Antibody design against a Corynebacterium XRE family transcriptional regulator

The surface this antibody Fv covers combines short strands, loops and helices from near both ends of its target, an XRE family transcriptional regulator from Corynebacterium. It offers a mix of nonpolar and charged side chains. All structures and binding outcomes here are computed predictions, with no assay behind them.

The target sequence: MMDTISAPRFRVRPGVLDHIMRTRRLQTEEQLAAALGTNVDRLGDMRAGAPVTARMALHIATLQGDGDFIAGYCEPIAA

The starting design: VH: DVQLQESGPSLVKPSQTLSLTCSVTGDSIDNHFWSWIRKFPGNRLEYMGYVFYGDIKKYNPSLKSRISITRDTSKNQYYLDLNSVTTEDTATYYCANENGEYWGQGTLVTVSA VL: DIVLTQSPATLSVTPGNSVSLSCRASQSVDTSLHWYQQKSHESPRLLIKYASTLQSGIPSRFRGRGRGTRFRLSINSVETEDFGMYFCQQLLRSPPTFGGGTKLEIK

Modelled complex:
């Protein structure tokens, strides 16, 4: 089933994924992918600016202990 | 081009609610996080909070329950309500998007008895 | 809150000379730091995103660098149009705070 166009989508801000690795003491892409609940190929896409869902954006903010401060970690992608 | 314009009263009495509107043209309000930022006398900038599509919003804790930021997609506008103002809330108020790419011209609001 | 300390508070320069403005964060913001210019009676103008990404329409004499807690904005060969206030803003942690500003003025 395809999501509707109205569902919000995001791009991870530059440097955020590396920041997560530092604060969580993750040393490999595999460890980071596991922490995000994804795989290394998808993680590489995210580093290159591929869209992520609102669920992933919230997960990233939560991992950083900043509650639901999505705007600090992700930026919106126009529909 | 995206353009933002603040509107609202320039004078508010202490203990009243400061209410401002940001009108957005050139893009849908659903495409950005929309912020309120104020500049106090003496050039100090304070981030007040943001609103986004899907009930996503975040406020500066220093403003706690005094602040409300809401939006109306049908009018392509978003709003600031700041309750129980004091003279310390005198500032120029700006609307802007999350990365500061678009700013309104700013509106000076004076809180005075 | 993350405190951004900008120095110097005022920087006097003769046009044609180069300057460097400092922004120091009280804790790491990695590269989530933006630079703005604000001239009298104008709104802030975004110069640099993410510490070093020059925005479209901004002259190449502006250059940003830094990571973590120490950031600099450089202006090579200052022009008369560059005088005004400069602010940094961090966007990594809520609330996204601003520095106190540096006033760039003609010597």

Numbering runs sequentially along each chain, without a standard antibody scheme. Binder residues carry VH or VL, and unmarked residues belong to the target. Each round makes one or more swaps in the parent sequence, the best design so far, and is compared with it.

What does VL R93->W do in CDR-L3? It is predicted to improve binding greatly. The arginine hydrogen-bonds to the backbone of Q64, whereas the tryptophan rests against H19, probably gaining a broad ring contact. The salt bridge from VH K58 also moves from D68 to D66, so the benefit may extend beyond the swapped position. This becomes the parent sequence.

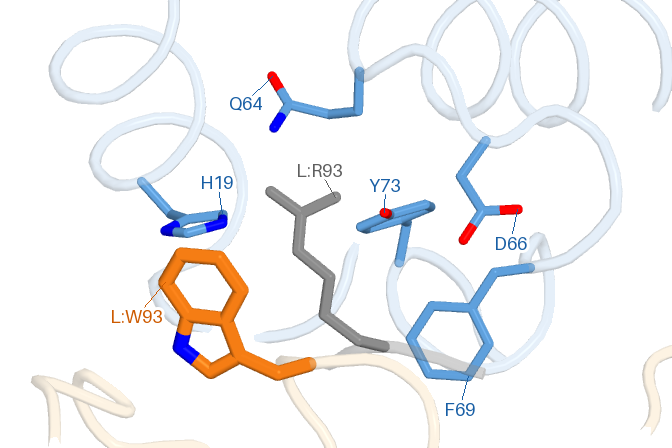
VL R93->W near H19, Q64 and D66, with the old side chain gray, the new one orange and target residues blue. Only one of the repeated predictions is pictured each time, with dashes for its possible hydrogen bonds; the description keeps to bonds found in a majority of the models.

How does VH H32->N/Y53->L/G54->F/E98->T fare? Predicted affinity rises. VH L53 lies against P8, where the tyrosine only grazed M2, and VH T98 meets A71, where the glutamate met P76. VH position 32 still just brushes P76, and VH position 54 has no lasting contact either way. Better nonpolar packing may help, but no single swap can be credited. All four are carried forward.

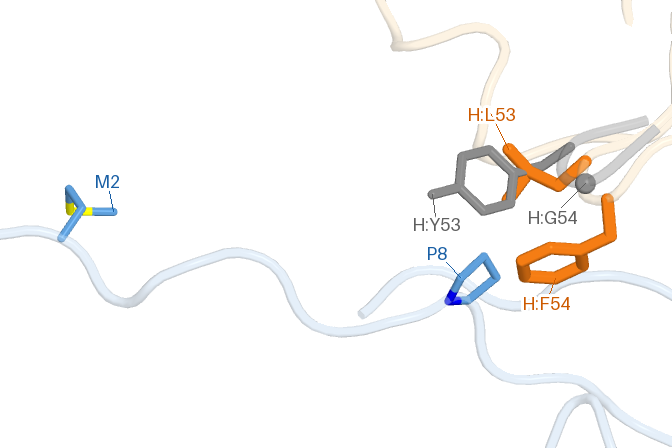
VH Y53->L/G54->F with M2 and P8.

What follows from VH D30->L/F33->L/T98->R with VL Y50->R? The variant underperforms badly in silico. No reliable complex emerges, so its contacts are unknown. In the parent sequence, VH F33 covers a patch around F10 and A71, and VL Y50 hydrogen-bonds to R13 and E75. An arginine near R13 might be repelled, but the cause cannot be isolated, and the set is dropped.

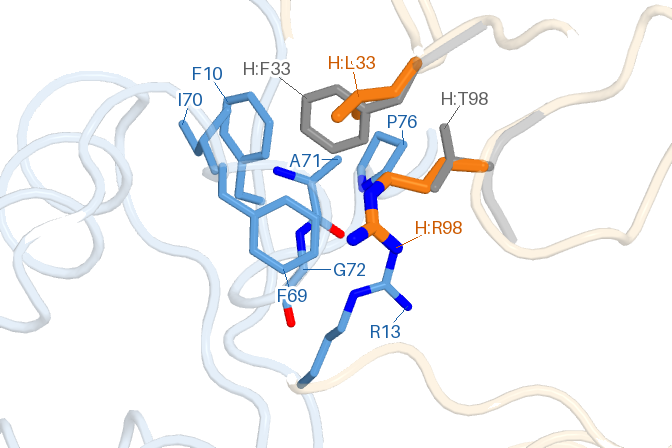
VH F33->L/T98->R overlaid on the parent sequence's pose, near F10, R13, A71 and P76.

What happens with VH F33->N in CDR-H1? It is predicted to impair binding. The phenylalanine touches F10, I70, A71, E75 and P76, while asparagine reaches only A71. A small polar group seems a poor cover for this largely nonpolar patch, even though CDR-H2 picks up contacts nearby. The phenylalanine stays.

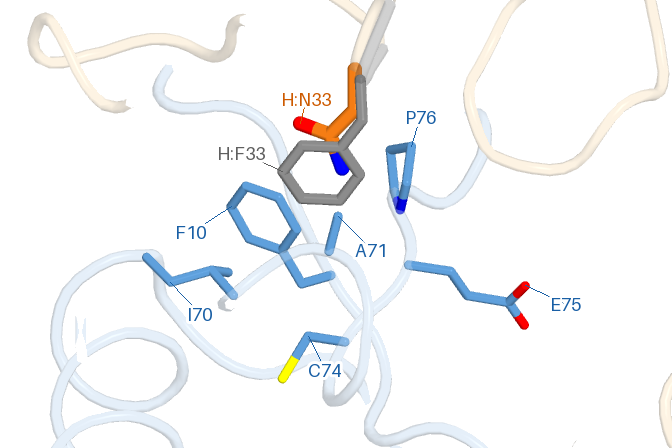
VH F33->N beside F10, I70, A71 and P76.

And VH F33->W? Predicted affinity falls. Tryptophan keeps all the phenylalanine's partners and adds C74, so the contacts alone do not explain the loss. The larger ring may fit awkwardly, and it is not adopted.

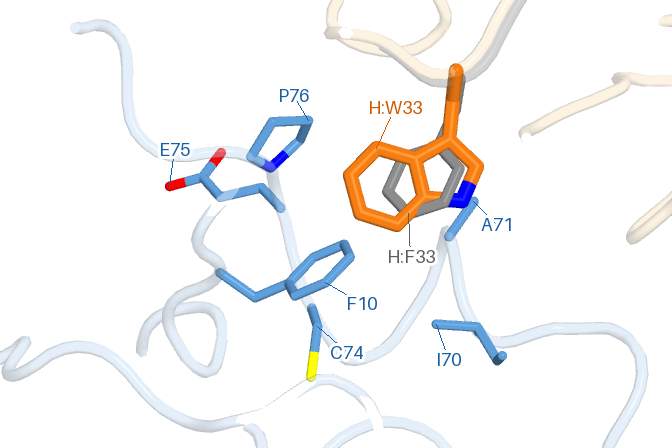
VH F33->W beside F10, A71, C74 and P76.

Where does VH F33->I lead? It is predicted to diminish binding. Isoleucine holds F10 and A71 but gives up I70, E75 and P76. Being nonpolar is apparently not enough, and branching close to the backbone may limit its reach. The parent sequence stands.

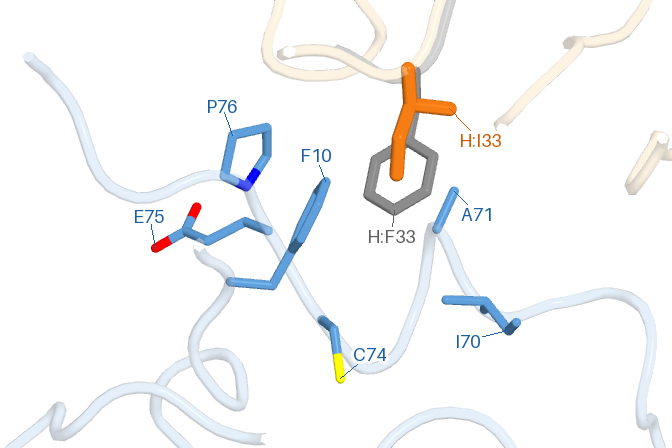
VH F33->I beside F10, I70, A71 and P76.

What is the effect of VL L91->V in CDR-L3? Predicted affinity falls sharply. Leucine only skims R13, F69, A71 and G72, and valine skims just F69 and G72. Such faint contacts hardly account for so large a loss, though leucine may fill space or support the loop. It is retained.

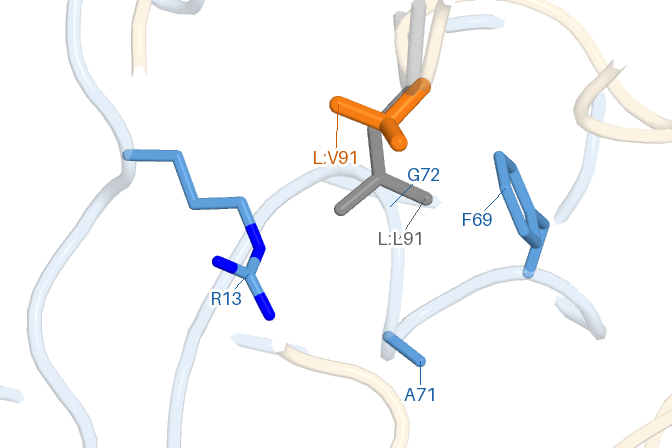
VL L91->V near R13, F69, A71 and G72.

How does VH F33->L perform alone? It outperforms the parent sequence in silico. Leucine lets go of I70 and E75 but keeps F10, A71 and P76. Meanwhile VH Y50 regains a contact with F69, and VH F54 meets A7. Leucine may strike a balance, reaching P76 as asparagine and isoleucine do not, without the bulk of a ring. The swap joins the parent sequence, showing that one member of an unfavorable set can help on its own.

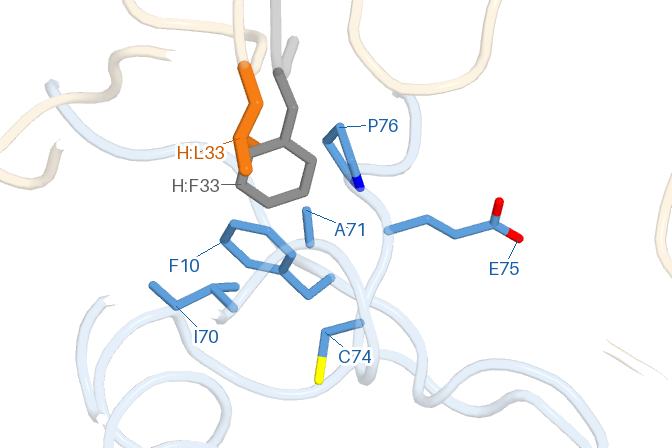
VH F33->L beside F10, I70, A71 and P76.

What comes of VH I56->M in CDR-H2? It is predicted to impair binding severely. Isoleucine sits against D68 and I70, while methionine keeps I70 and trades D68 for L58. The contacts of VH Y50 with F69 and VH F54 with A7 also disappear. The longer, more flexible chain may unsettle the loop's fit, and isoleucine remains.

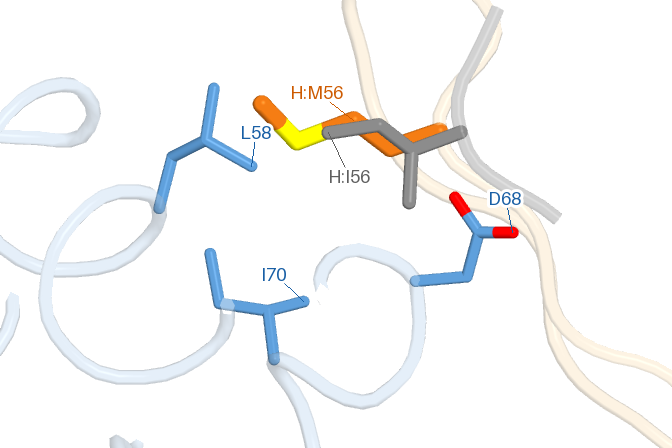
VH I56->M near L58, D68 and I70.

What about VL T31->S in CDR-L1? Predicted affinity is essentially unchanged. Both residues make only glancing contact with P14, so threonine's extra methyl group appears to matter little. The parent sequence keeps threonine.

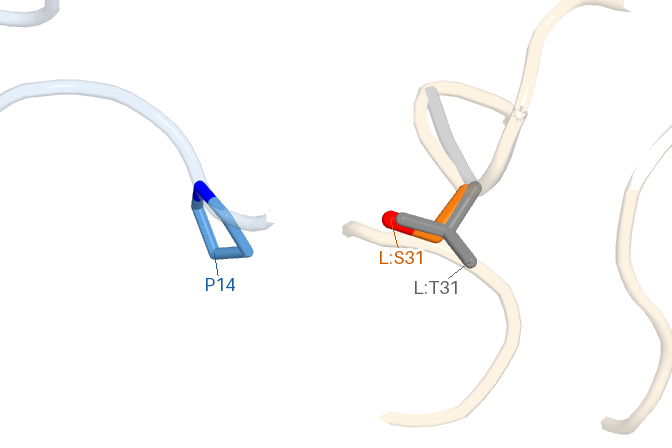
VL T31->S next to P14.

How does VL Y50->F in CDR-L2 compare? It is predicted to diminish binding greatly. Phenylalanine still lies against R13 and P14, but loses the tyrosine's hydrogen bonds to R13 and E75, along with its packing against E75. Since only a hydroxyl is removed, that group's pairing with the charged side chains looks important. Tyrosine is kept.

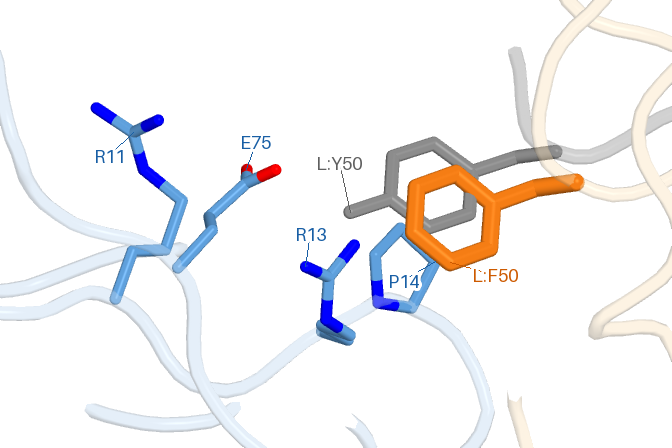
VL Y50->F with R13, P14 and E75.

What results from VH Y50->E/L53->R with VL L91->R/L92->N? Predicted affinity falls steeply. The variant has no dependable modelled position on the target. It removes VH Y50, which hydrogen-bonds to the backbone of D68, I70 and A71, and puts charged or polar groups in place of leucines near A7, F69 and H19. Any of these changes could be responsible, and none is kept.

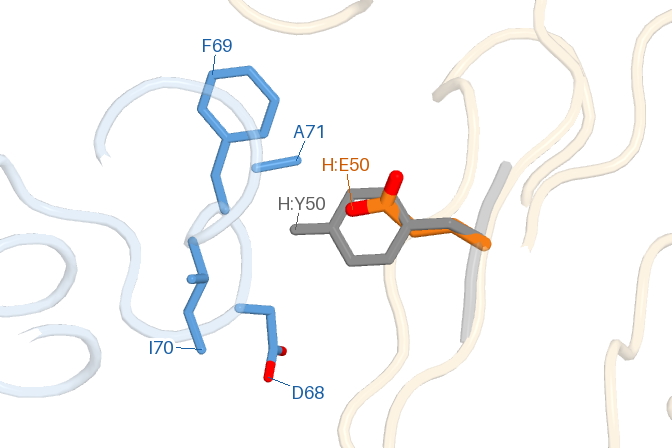
VH Y50->E overlaid on the parent sequence's pose, with D68, F69, I70 and A71.

What does VH N32->R/L53->Y/F54->G/N99->D bring? It underperforms by a wide margin in silico. VH N99 in CDR-H3 hydrogen-bonds to both R13 and E75, whereas aspartate forms a salt bridge with R13 but sits close to the like charge of E75. VL K49 also ends up near R13, another possible repulsion. VH positions 53 and 54 lose A7, with the tyrosine meeting M2 and P8 instead, and VH R32 stays marginal. Charge conflict is a plausible but unisolated cause, and the set is discarded.

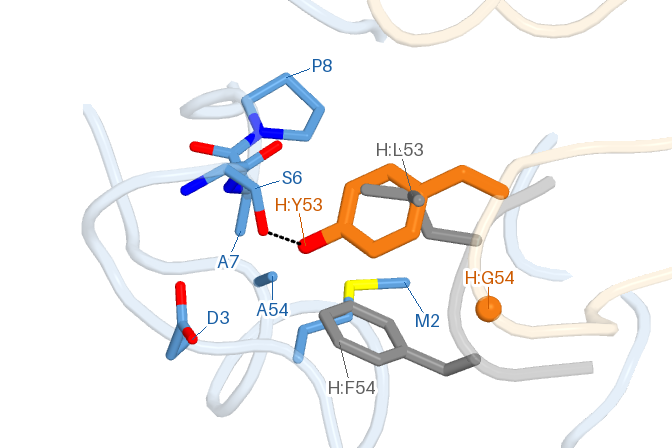
VH L53->Y/F54->G near M2, A7 and P8.

How does VH F52->Q in CDR-H2 turn out? It is predicted to impair binding substantially. Phenylalanine rests on P8 and F10. Glutamine leaves them and hydrogen-bonds to the backbone of D68, I70 and A71, while VH Y50 loses those same bonds. The swap therefore seems to displace a neighbor's interactions while sacrificing its own ring packing. The parent sequence is unchanged.

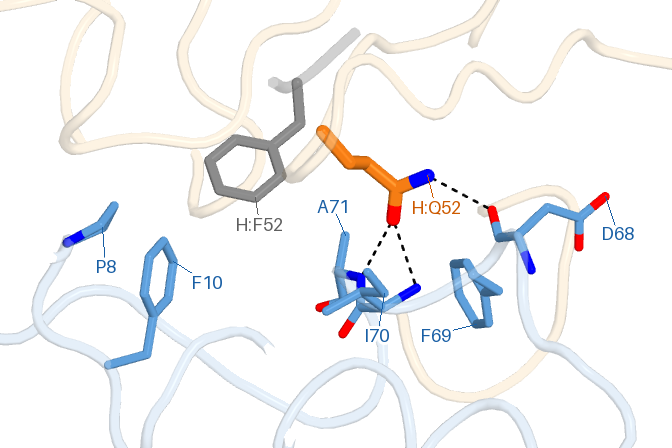
VH F52->Q with P8, F10, D68, I70 and A71.

What happens with VH Y50->V in CDR-H2? Predicted affinity falls a long way. Valine touches only A71, losing the tyrosine's backbone hydrogen bonds and its contact with F69. It is short and has no hydroxyl, so both reach and polarity probably matter here. The tyrosine stays.

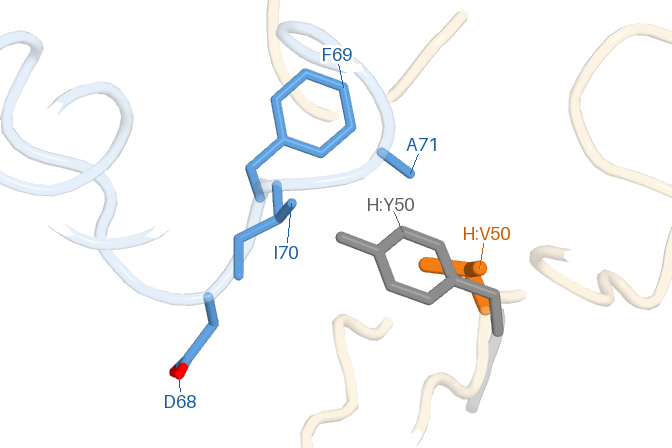
VH Y50->V with D68, F69, I70 and A71.

How does VH L33->R/F52->L/N99->K with VL L92->V do? It is predicted to diminish binding drastically. No trustworthy arrangement with the target is found. The swaps put a charge where VH L33 covers nonpolar residues, replace the VH N99 amide with a positive group, and shrink the side chains that meet P8 and H19. Their effects cannot be separated, and all are left behind.

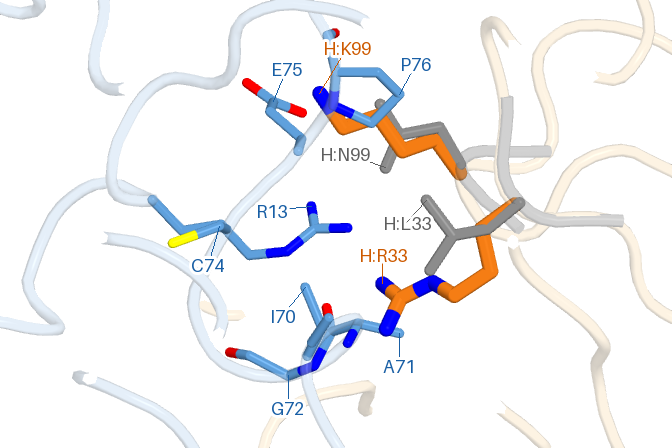
VH L33->R/N99->K overlaid on the parent sequence's pose, near R13, A71, E75 and P76.

What comes of VH F54->S with VL Y50->H/L91->F/L92->Y? The variant underperforms heavily in silico. VL H50 keeps a hydrogen bond to E75 but not to R13, and VH S54 loses A7. VL F91 settles against F69, A71 and G72, and VL Y92 adds hydrogen bonds to H19 and R22. However, VH N99 loses its bond to E75, and VL D30 its salt bridge with R22. The new contacts apparently fail to offset the disrupted polar ones, though no single swap can be blamed. The set is not adopted.

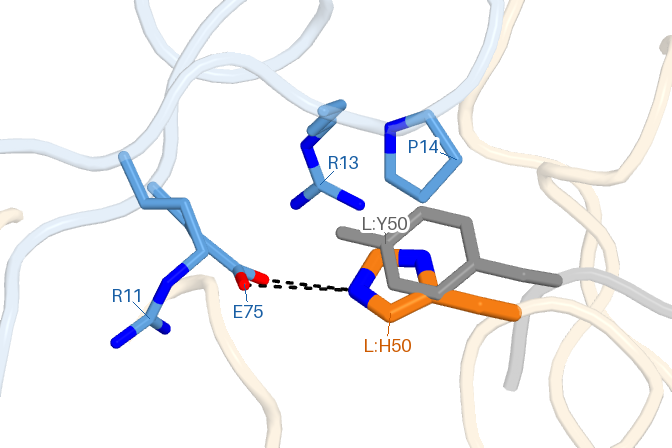
VL Y50->H with R13, P14 and E75.

The best design overall comes from the eighth round and carries VH H32->N/F33->L/Y53->L/G54->F/E98->T with VL R93->W. It far outperforms the starting design in silico, and its interface is modelled with confidence.

The final design: VH: DVQLQESGPSLVKPSQTLSLTCSVTGDSIDNNLWSWIRKFPGNRLEYMGYVFLFDIKKYNPSLKSRISITRDTSKNQYYLDLNSVTTEDTATYYCANTNGEYWGQGTLVTVSA VL: DIVLTQSPATLSVTPGNSVSLSCRASQSVDTSLHWYQQKSHESPRLLIKYASTLQSGIPSRFRGRGRGTRFRLSINSVETEDFGMYFCQQLLWSPPTFGGGTKLEIK

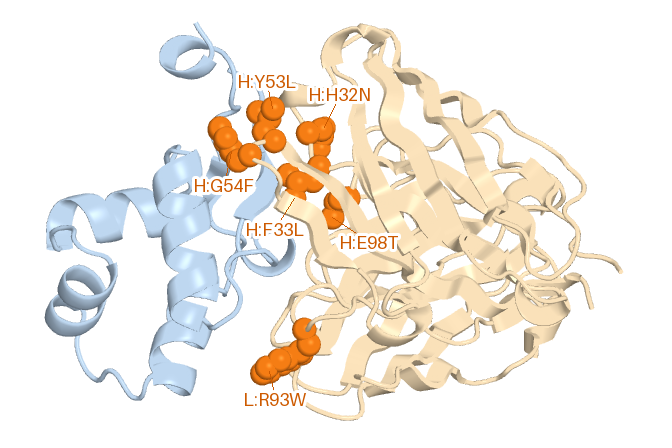
The whole final complex, with the target pale blue, the binder pale orange and side chains that differ from the start as orange spheres.

For the target's nonpolar surface, the predictions favor side chains matched in shape. Leucine at VH 33 suits F10, A71 and P76 better than the aromatic, polar or beta-branched alternatives tried. Phenylalanine at VH 52 covers P8 and F10, isoleucine at VH 56 meets D68 and I70, and tryptophan at VL 93 lies against H19. Leucine is preferred to valine at VL 91 despite its light contact, while VL 31 accepts threonine or serine.

For the polar sites, the predictions favor two tyrosines: VH Y50 for the backbone of D68, I70 and A71, and VL Y50 for R13 and E75. Neutral VH N99 also serves that oppositely charged pair, and salt bridges join VH K58 to D66 and VL D30 to R22, though none of these binder residues is tested alone. The changes to avoid are those that remove the tyrosine hydroxyls, displace existing hydrogen bonds or add bulk merely to gain contacts. New charges near R13 and E75 also look risky, although that evidence comes only from combined swaps.